# Editing a nanobody against the hydrogenase maturation factor HypA

A phenylalanine stood out from a helix of the target, amid other aromatic side chains and near several charged ones. The target was HypA from an Actinomycetes bacterium, possibly a single domain of it, and the binder was a 125-residue nanobody. All structures here were modelled, and every gain, loss or lack of effect was a computational estimate, not a measurement.

Target sequence: MHEYSITCSIIKILNDLIKKHKIKKIKKINFDISPLAHIEPQSIEFYYDFLTKSSKVLKDASLKFRKDKIKIECSICGKSFKSENIVSNCVYCSGNKLRIINSDDIKIMSIET

Starting nanobody: QVQLVESGGGLVQAGGSLRLSCAASGRTSSINGMGWFRQAPGKEREFVAAIKVDGDKTYYADSVKGRFTISRDNAKNTVYLQMNSLKPEDTAVYYCAALVLPDDDPYFDGLGFYWGQGTQVTVSS

The two are predicted to dock like this:
């Protein structure tokens, strides 16, 4: 399951942060999910709850997920913009040579202690 | 190890309901979570719903929230999926899954996930 592997990677990152900053408790973790990612947020929550069952620092943290907007780059004018939907033309120059530049990942954006 | 047997699949019209059951046997004391995944023809297996056995916290894929309900009978090591307001897009083979934590399996060197044989759900329009 790729969500299981993603969750293991997230926990590894969190453990590194806990050690570096001597964190005693994490209450909330905010994530951004790429619009290109095929990730079910509650699958991540399910694995997280399992993998952190014995961690006093990580246990019962509130996981919040936000889906990112589509990031689009225009090859004609070189400018970038964000959009809720796929579009046919650049908002700056009306050119039609566009590409989606989002990564296809999930990111930890902030941690509340 | 753990054995899982699904039942309750079938043919139903759109808008209808079905209730799936999954009975676990074997080393059931090592199970920490149970859930449902589904696979439509030509697609990858996807997460549907899961439940923790120690607190009854539930988890749902966005596409089934508000329509599907996962529950369990702790005494019988059985998990259920109540599927309401079924759509043709819900047509798939539904697989029961059980997750065993690594600490509960001292020989674990990978993912402790067990699967049932699957049960077919077909939703006609």
């Amino acid at each position: 399951m790729h969500e299981y592997s993603i969750t293991c990677s997230i926990i590894k990152i969190l453990n590194d942060l806990i050690k570096k900053h001597k964190i005693k408790k994490i209450k909330k973790i905010n994530f951004d999910i790429s619009p290109l990612a095929h990730i079910e947020p509650q699958s991540i929550e399910f694995y997280y709850d399992f993998l952190t069952k014995s961690s006093k620092v990580l246990k019962d943290a509130s996981l919040k997920f936000r889906k990112d907007k589509i990031k689009i780059e225009c090859s004609i004018c070189g400018k970038s913009f964000k959009s809720e939907n796929i579009v046919s033309n650049c908002v700056y120059c009306s050119g039609n040579k566009l590409r989606i530049i989002n990564s296809d990942d999930i990111k930890i954006m902030s941690i509340e202690t | 190890q753990v054995q899982l047997v699904e039942s309750g699949g079938g043919l139903v019209q759109a808008g209808g309901s079905l209730r799936l059951s999954c009975a676990a046997s074997g080393r059931t004391s090592s199970i920490n979570g149970m859930g449902w995944f589904r696979q439509a023809p030509g697609k990858e297996r996807e997460f549907v719903a899961a439940i923790k056995v120690d607190g009854d916290k539930t988890y749902y894929a966005d596409s089934v929230k508000g329509r599907f309900t996962i529950s369990r009978d702790n005494a019988k090591n059985t998990v259920y999926l109540q599927m309401n307001s079924l759509k043709p897009e819900d047509t798939a083979v539904y697989y029961c899954a059980a997750l065993v934590l690594p600490d509960d399996d001292p020989y674990f060197d990978g993912l402790g996930f067990y699967w049932g044989q699957g049960t077919q759900v077909t939703v006609s329009s």

Residues were numbered sequentially along each chain, without an antibody numbering scheme. That phenylalanine was target Phe50, and its helix also carried Gln42, Glu45, Phe46, Tyr47 and Asp49. In the starting model, the nanobody's CDR1 met target Phe50, CDR2 lay along the helix, and CDR3 covered the aromatic residues, including target Tyr4. Framework residues reached target Met1, Glu40, Gln42 and Ser43. A script chose the edits, all in the nanobody, and applied each round's to the best design so far.

## Round 1: p.Tyr59Met

The CDR2 edit p.Tyr59Met gave a large predicted loss. Binder Tyr59 had rested against target Gln42, Glu45 and Phe46 and hydrogen-bonded to Asp49. With methionine, no binding position could be modelled reliably. The flexible side chain had neither a ring nor a hydroxyl, and either absence may have mattered.

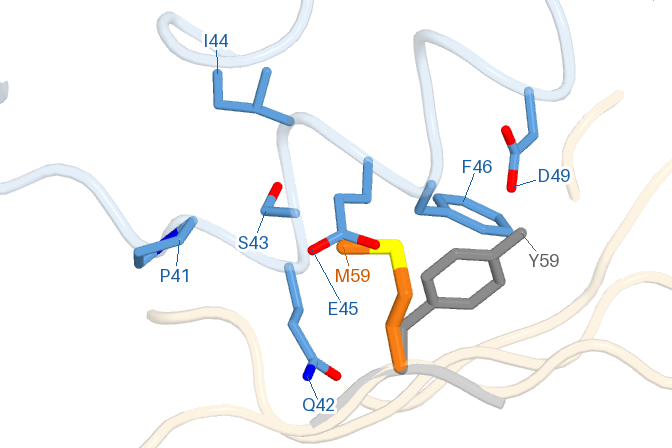
The edit p.Tyr59Met overlaid on the earlier pose near target Gln42, Glu45, Phe46 and Asp49, with the old side chain gray, the new one orange and target residues blue. Here and below, any dashes link polar atoms that lie close in one sampled model; the discussion ignores those that don't recur across predictions.

## Round 2: p.Gly33Gln and p.Leu111Asn

Combining p.Gly33Gln in CDR1 with p.Leu111Asn in CDR3 was strongly disfavored by the calculation. Binder Gly33 had grazed target Phe46 and Phe50, while Leu111 had leaned on target Tyr4. The variant's placement was uncertain. Glutamine may have crowded the rings, or polar asparagine may have been a poor substitute for leucine; the pair could not separate these explanations.

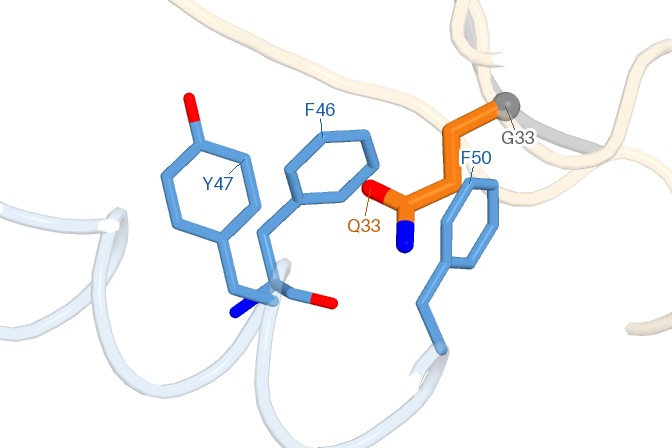
The edit p.Gly33Gln superimposed on the earlier pose, with target Phe46, Tyr47 and Phe50.

## Round 3: p.Asn32Asp and p.Leu111Ile

Together, p.Asn32Asp in CDR1 and p.Leu111Ile in CDR3 were predicted to be beneficial. Binder Asp32 kept asparagine's contact with target Phe50 and added a salt bridge to Lys53, supplying a negative charge with almost no change in shape. Binder Ile111 preserved the nonpolar contact with target Tyr4 and made a backbone hydrogen bond to it. Either edit could have contributed, and both were carried forward.

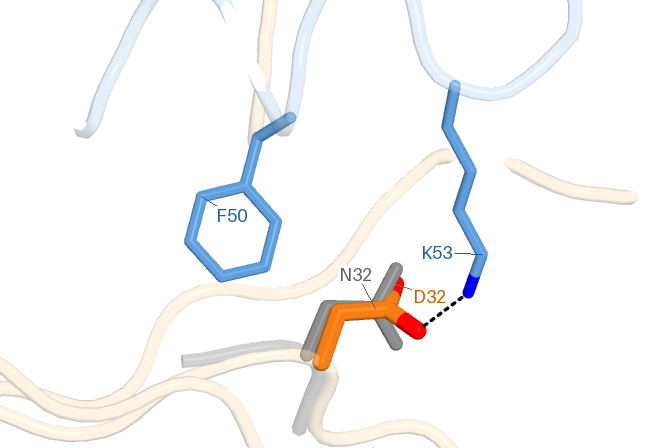
The edit p.Asn32Asp beside target Phe50 and Lys53.

## Round 4: p.Gly33Ile and p.Leu101Phe

The variant with p.Gly33Ile in CDR1 and p.Leu101Phe in CDR3 ranked far worse than the best design so far. Binder Gly33 had only brushed target Phe50, and Leu101 had packed against it. The new complex could not be modelled with confidence. Both edits added bulk beside the same ring, so crowding was plausible, though neither could be singled out.

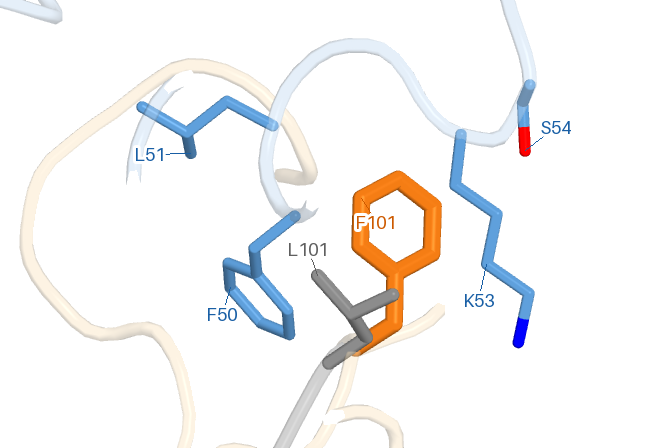
The edit p.Leu101Phe with target Phe50, Leu51, Lys53 and Ser54.

## Round 5: p.Lys52Ile

A predicted gain followed p.Lys52Ile in CDR2. Binder Lys52 had made only marginal contact with target Asp49, despite their opposite charges. Isoleucine packed against both Phe46 and Asp49 of the target. Elsewhere, binder Tyr59 added packing on target Asp49, and binder Phe108 gained a backbone hydrogen bond to target Tyr4. A compact hydrophobic group probably suited the edge of the aromatic patch better than a long, charged one. This edit joined the two already kept.

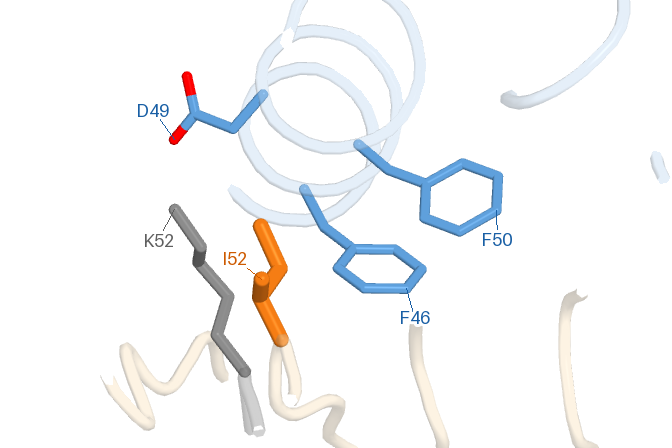
The edit p.Lys52Ile next to target Phe46, Asp49 and Phe50.

## Round 6: p.Ile51Phe and p.Ile52Tyr

The neighboring CDR2 edits p.Ile51Phe and p.Ile52Tyr were far inferior by the score. Binder position 51 hardly reached target Phe46 with either side chain. Tyr52 lay against target Phe50, giving up isoleucine's contacts with Phe46 and Asp49. Binder Lys57 switched its salt bridge from target Asp49 to Glu45, and the backbone hydrogen bond to target Tyr4 passed from binder Phe108 to Ile111. The larger rings may have disturbed the fit of CDR2, but their separate effects were unknown.

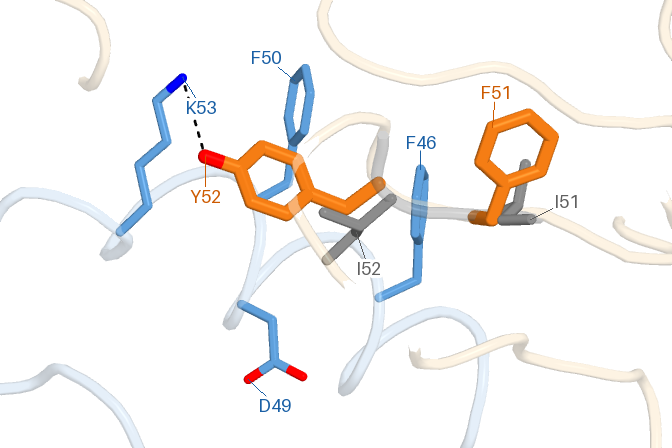
The edits p.Ile51Phe and p.Ile52Tyr with target Phe46, Asp49, Phe50 and Lys53.

## Round 7: p.Asp104Ile

In CDR3, p.Asp104Ile was predicted to be neutral and was not kept. Neither side chain made lasting contact with the target, so the added hydrophobic surface apparently had nothing to cover. The backbone hydrogen bond between binder Phe108 and target Tyr4 disappeared without evident cost.

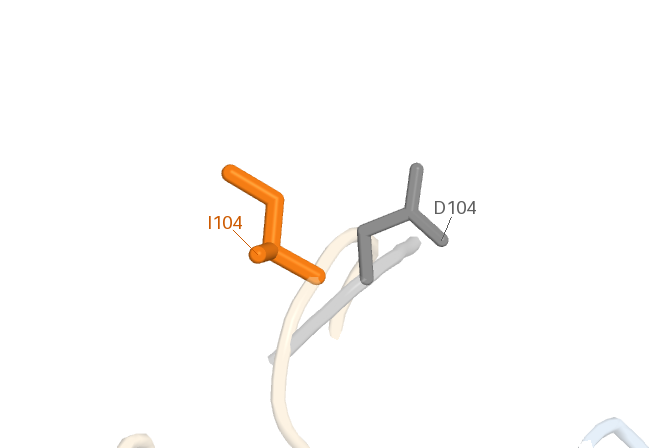
The edit p.Asp104Ile, with no target residue near enough to draw.

## Round 8: p.Asp109Gly

The CDR3 edit p.Asp109Gly ranked about level with the best design so far, which stayed in place. Position 109 did not engage the target steadily before or after. Binder Phe108 lost its hydrogen bond to target Tyr4, and binder Trp115 came away from target Met1, suggesting that these contacts contributed little.

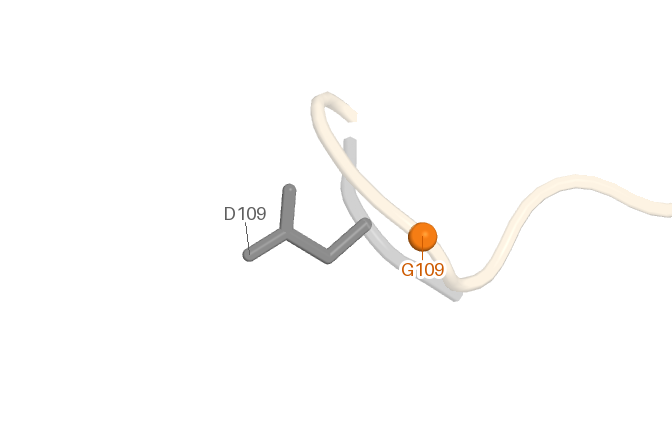
The edit p.Asp109Gly, too far from the target for any of its residues to appear.

## Round 9: p.Tyr59Asn

The calculation heavily disfavored p.Tyr59Asn in CDR2. The binder's tyrosine had spanned target Gln42, Glu45, Phe46 and Asp49, hydrogen-bonding to the last. Asparagine left no dependable model of the complex. It could donate hydrogen bonds but was much shorter. Taken with the methionine result, this suggested that the position needed tyrosine's combination of a broad ring and a far-reaching hydroxyl.

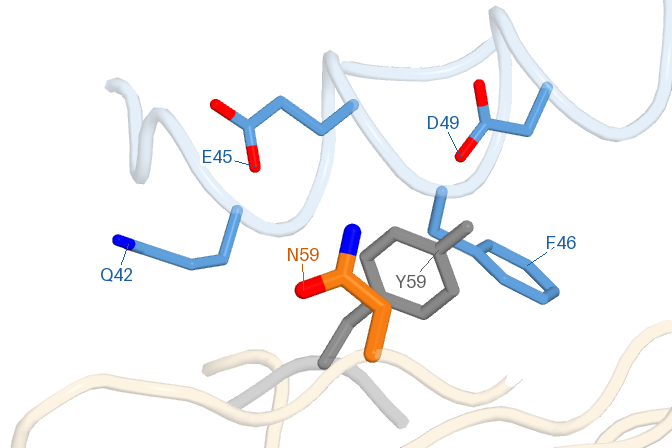
The edit p.Tyr59Asn facing target Gln42, Glu45, Phe46 and Asp49.

## Round 10: p.Asp109Gly and p.Gly110Ile

Pairing p.Asp109Gly with p.Gly110Ile in CDR3 brought neither a predicted gain nor a loss, and the pair was set aside. Both positions remained without stable target contacts. Binder Tyr107 gained a hydrogen bond to target Ser55, while binder Phe108 lost its bond to target Tyr4. The loop seemed able to trade peripheral contacts freely.

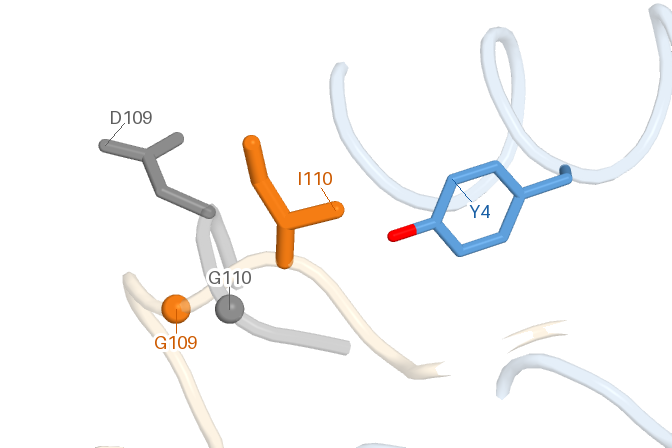
The edits p.Asp109Gly and p.Gly110Ile near target Tyr4.

## Round 11: p.Asp32Thr and p.Ala50Arg

A large predicted loss came with p.Asp32Thr in CDR1 and p.Ala50Arg in CDR2. Binder Asp32 had touched target Phe50 and paired with Lys53, and binder Ala50 had sat against target Phe46. No convincing pose emerged for the variant. Threonine removed the salt bridge's negative charge, and arginine put a long, charged chain where a methyl group had fitted. Either or both could have been responsible.

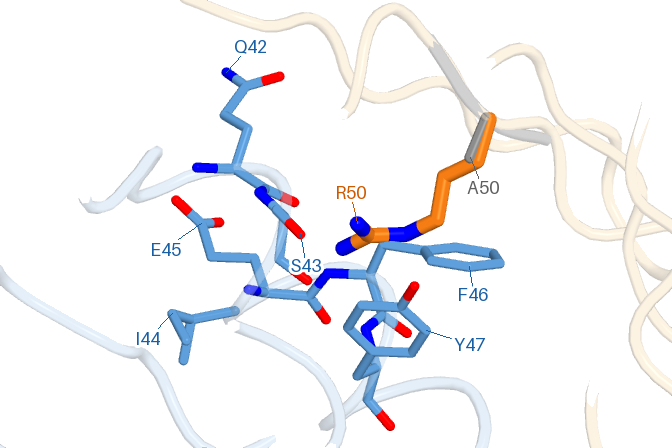
The edit p.Ala50Arg placed on the earlier pose, with target Ser43, Glu45, Phe46 and Tyr47.

## Round 12: p.Gly33Ala

The calculation was indifferent to p.Gly33Ala in CDR1, so glycine stayed. Binder Gly33 had just skimmed target Phe50, whereas alanine packed against both Phe46 and Phe50. The extra contact brought no clear benefit, but there was evidently room for a methyl group. The larger glutamine and isoleucine had been tried only alongside other edits, leaving the size limit uncertain.

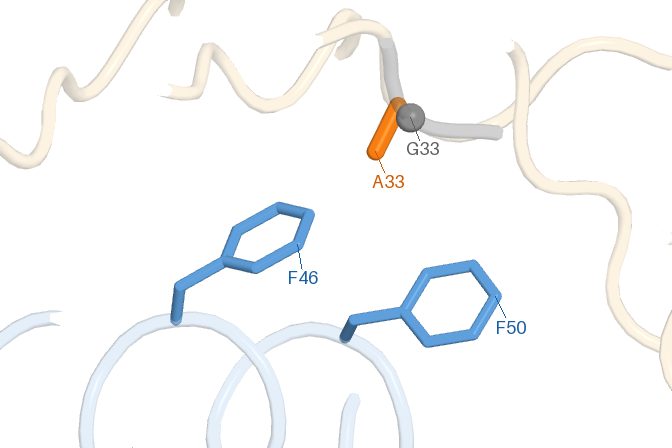
The edit p.Gly33Ala beside target Phe46 and Phe50.

## Round 13: p.Pro106Asp and p.Asp109Gly

The CDR3 pair p.Pro106Asp and p.Asp109Gly was neither superior nor inferior by the score and was not adopted. Neither position held a target contact in either design, and binder Phe108 again lost its hydrogen bond to target Tyr4. Moving a charge and loosening the backbone here apparently mattered little.

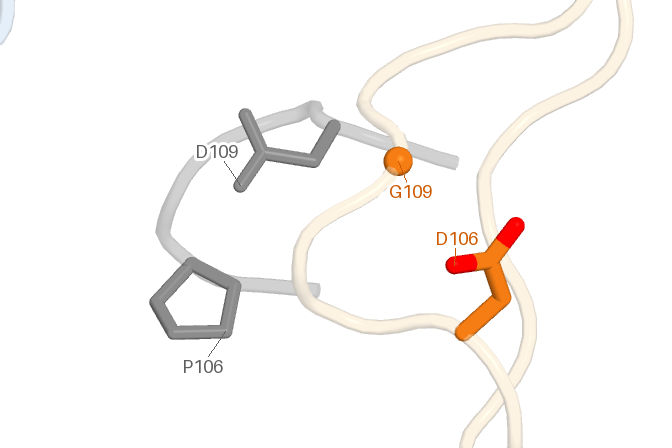
The edits p.Pro106Asp and p.Asp109Gly, with the old binder overlaid on the new pose and no target residue in range.

## Round 14: p.Asp103Glu

With p.Asp103Glu in CDR3, the ranking was essentially unchanged, and aspartate was retained. The edit lengthened the side chain while preserving its charge, but neither acid found a steady partner on the target.

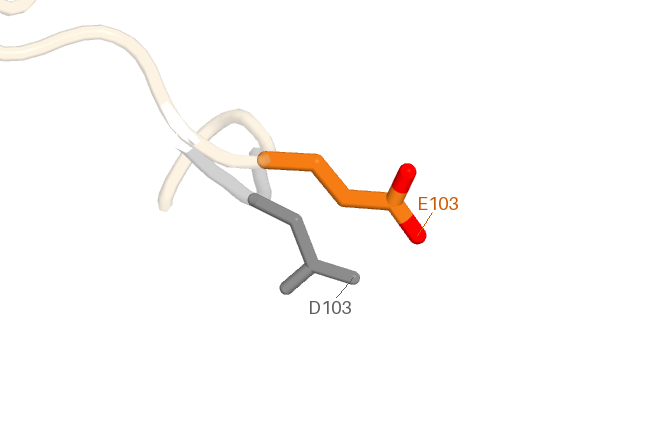
The edit p.Asp103Glu, with no target residue close enough to show.

## Round 15: p.Asp32Tyr

The CDR1 edit p.Asp32Tyr was predicted to be deleterious. Binder Tyr32 packed against target Phe50 and Lys53 and hydrogen-bonded to the backbone of Asp49 and Phe50. However, aspartate's salt bridge to target Lys53 was gone, and binder Ile52 and Tyr59 no longer packed against target Asp49. The new contacts probably failed to repay the lost charge pair and the looser fit of CDR2.

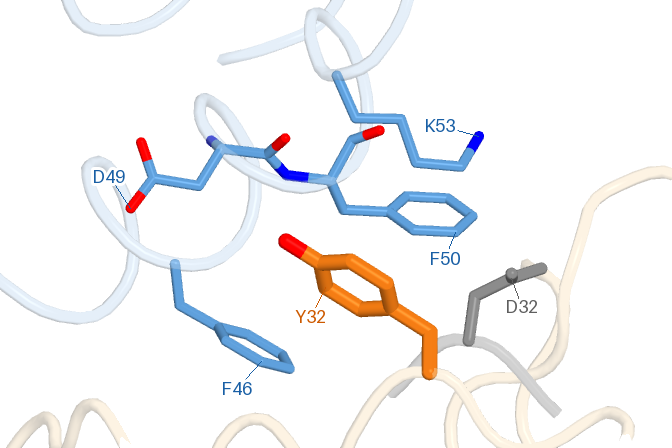
The edit p.Asp32Tyr among target Phe46, Asp49, Phe50 and Lys53.

## Round 16: p.Pro106Asp and p.Phe108Gly

Making p.Pro106Asp and p.Phe108Gly together in CDR3 had a neutral predicted effect, and neither was kept. Position 106 remained clear of the target. Binder Phe108 had packed against target Leu51 and made a backbone hydrogen bond to Tyr4, and glycine did neither. Even this aromatic contact therefore appeared dispensable.

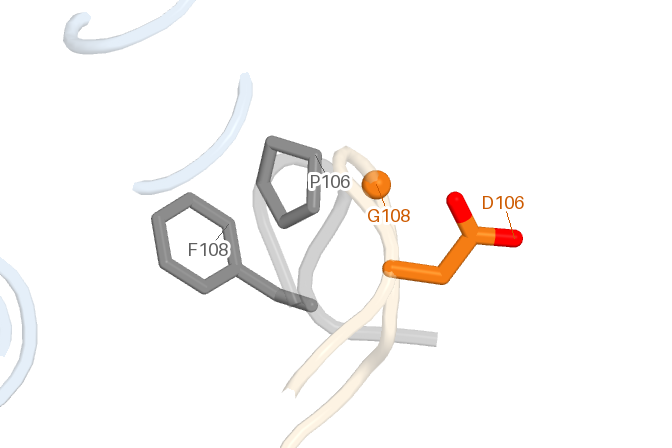
The edits p.Pro106Asp and p.Phe108Gly, with the old binder superimposed on the new pose and no target residue nearby.

## The best design and what the target favored

The best design overall came from round 5 and carried p.Asn32Asp, p.Lys52Ile and p.Leu111Ile. It ranked far better than the starting nanobody, although its interface was predicted with only moderate confidence.

Final nanobody: QVQLVESGGGLVQAGGSLRLSCAASGRTSSIDGMGWFRQAPGKEREFVAAIIVDGDKTYYADSVKGRFTISRDNAKNTVYLQMNSLKPEDTAVYYCAALVLPDDDPYFDGIGFYWGQGTQVTVSS

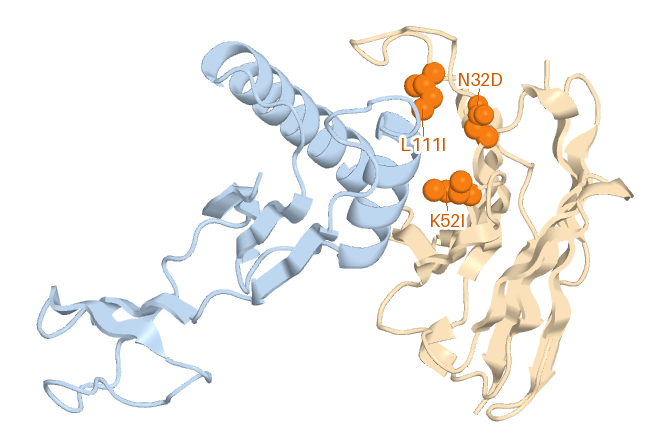
The whole final complex, with the target pale blue, the binder pale orange and the side chains that differ from the start as orange spheres.

The predictions favored nonpolar cover for the target's aromatic patch. Binder Ala50 and Ile52 met target Phe46, while binder Leu99, Leu101, Ile111 and Phe113 together covered target Tyr4, Phe46, Tyr47 and Phe50. Of these, only position 52 was edited alone, and isoleucine was preferred to lysine.

Around that patch, the calculation favored tyrosine at binder position 59, lying along the helix and hydrogen-bonding to target Asp49, and aspartate at position 32, facing target Lys53. The salt bridge from binder Lys57 to target Asp49 and the framework contacts with target Glu40, Gln42 and Ser43 were also present, but those binder residues were never edited.

The predictions argued against replacing binder Tyr59 or Asp32, and favored keeping position 33 as small as glycine or alanine. Added bulk at binder positions 33, 50, 51, 52 and 101, and a polar residue at 111, appeared in strongly disfavored variants, though always in paired edits. Changes along the CDR3 stretch from 103 to 110 were tolerated but offered no predicted gain.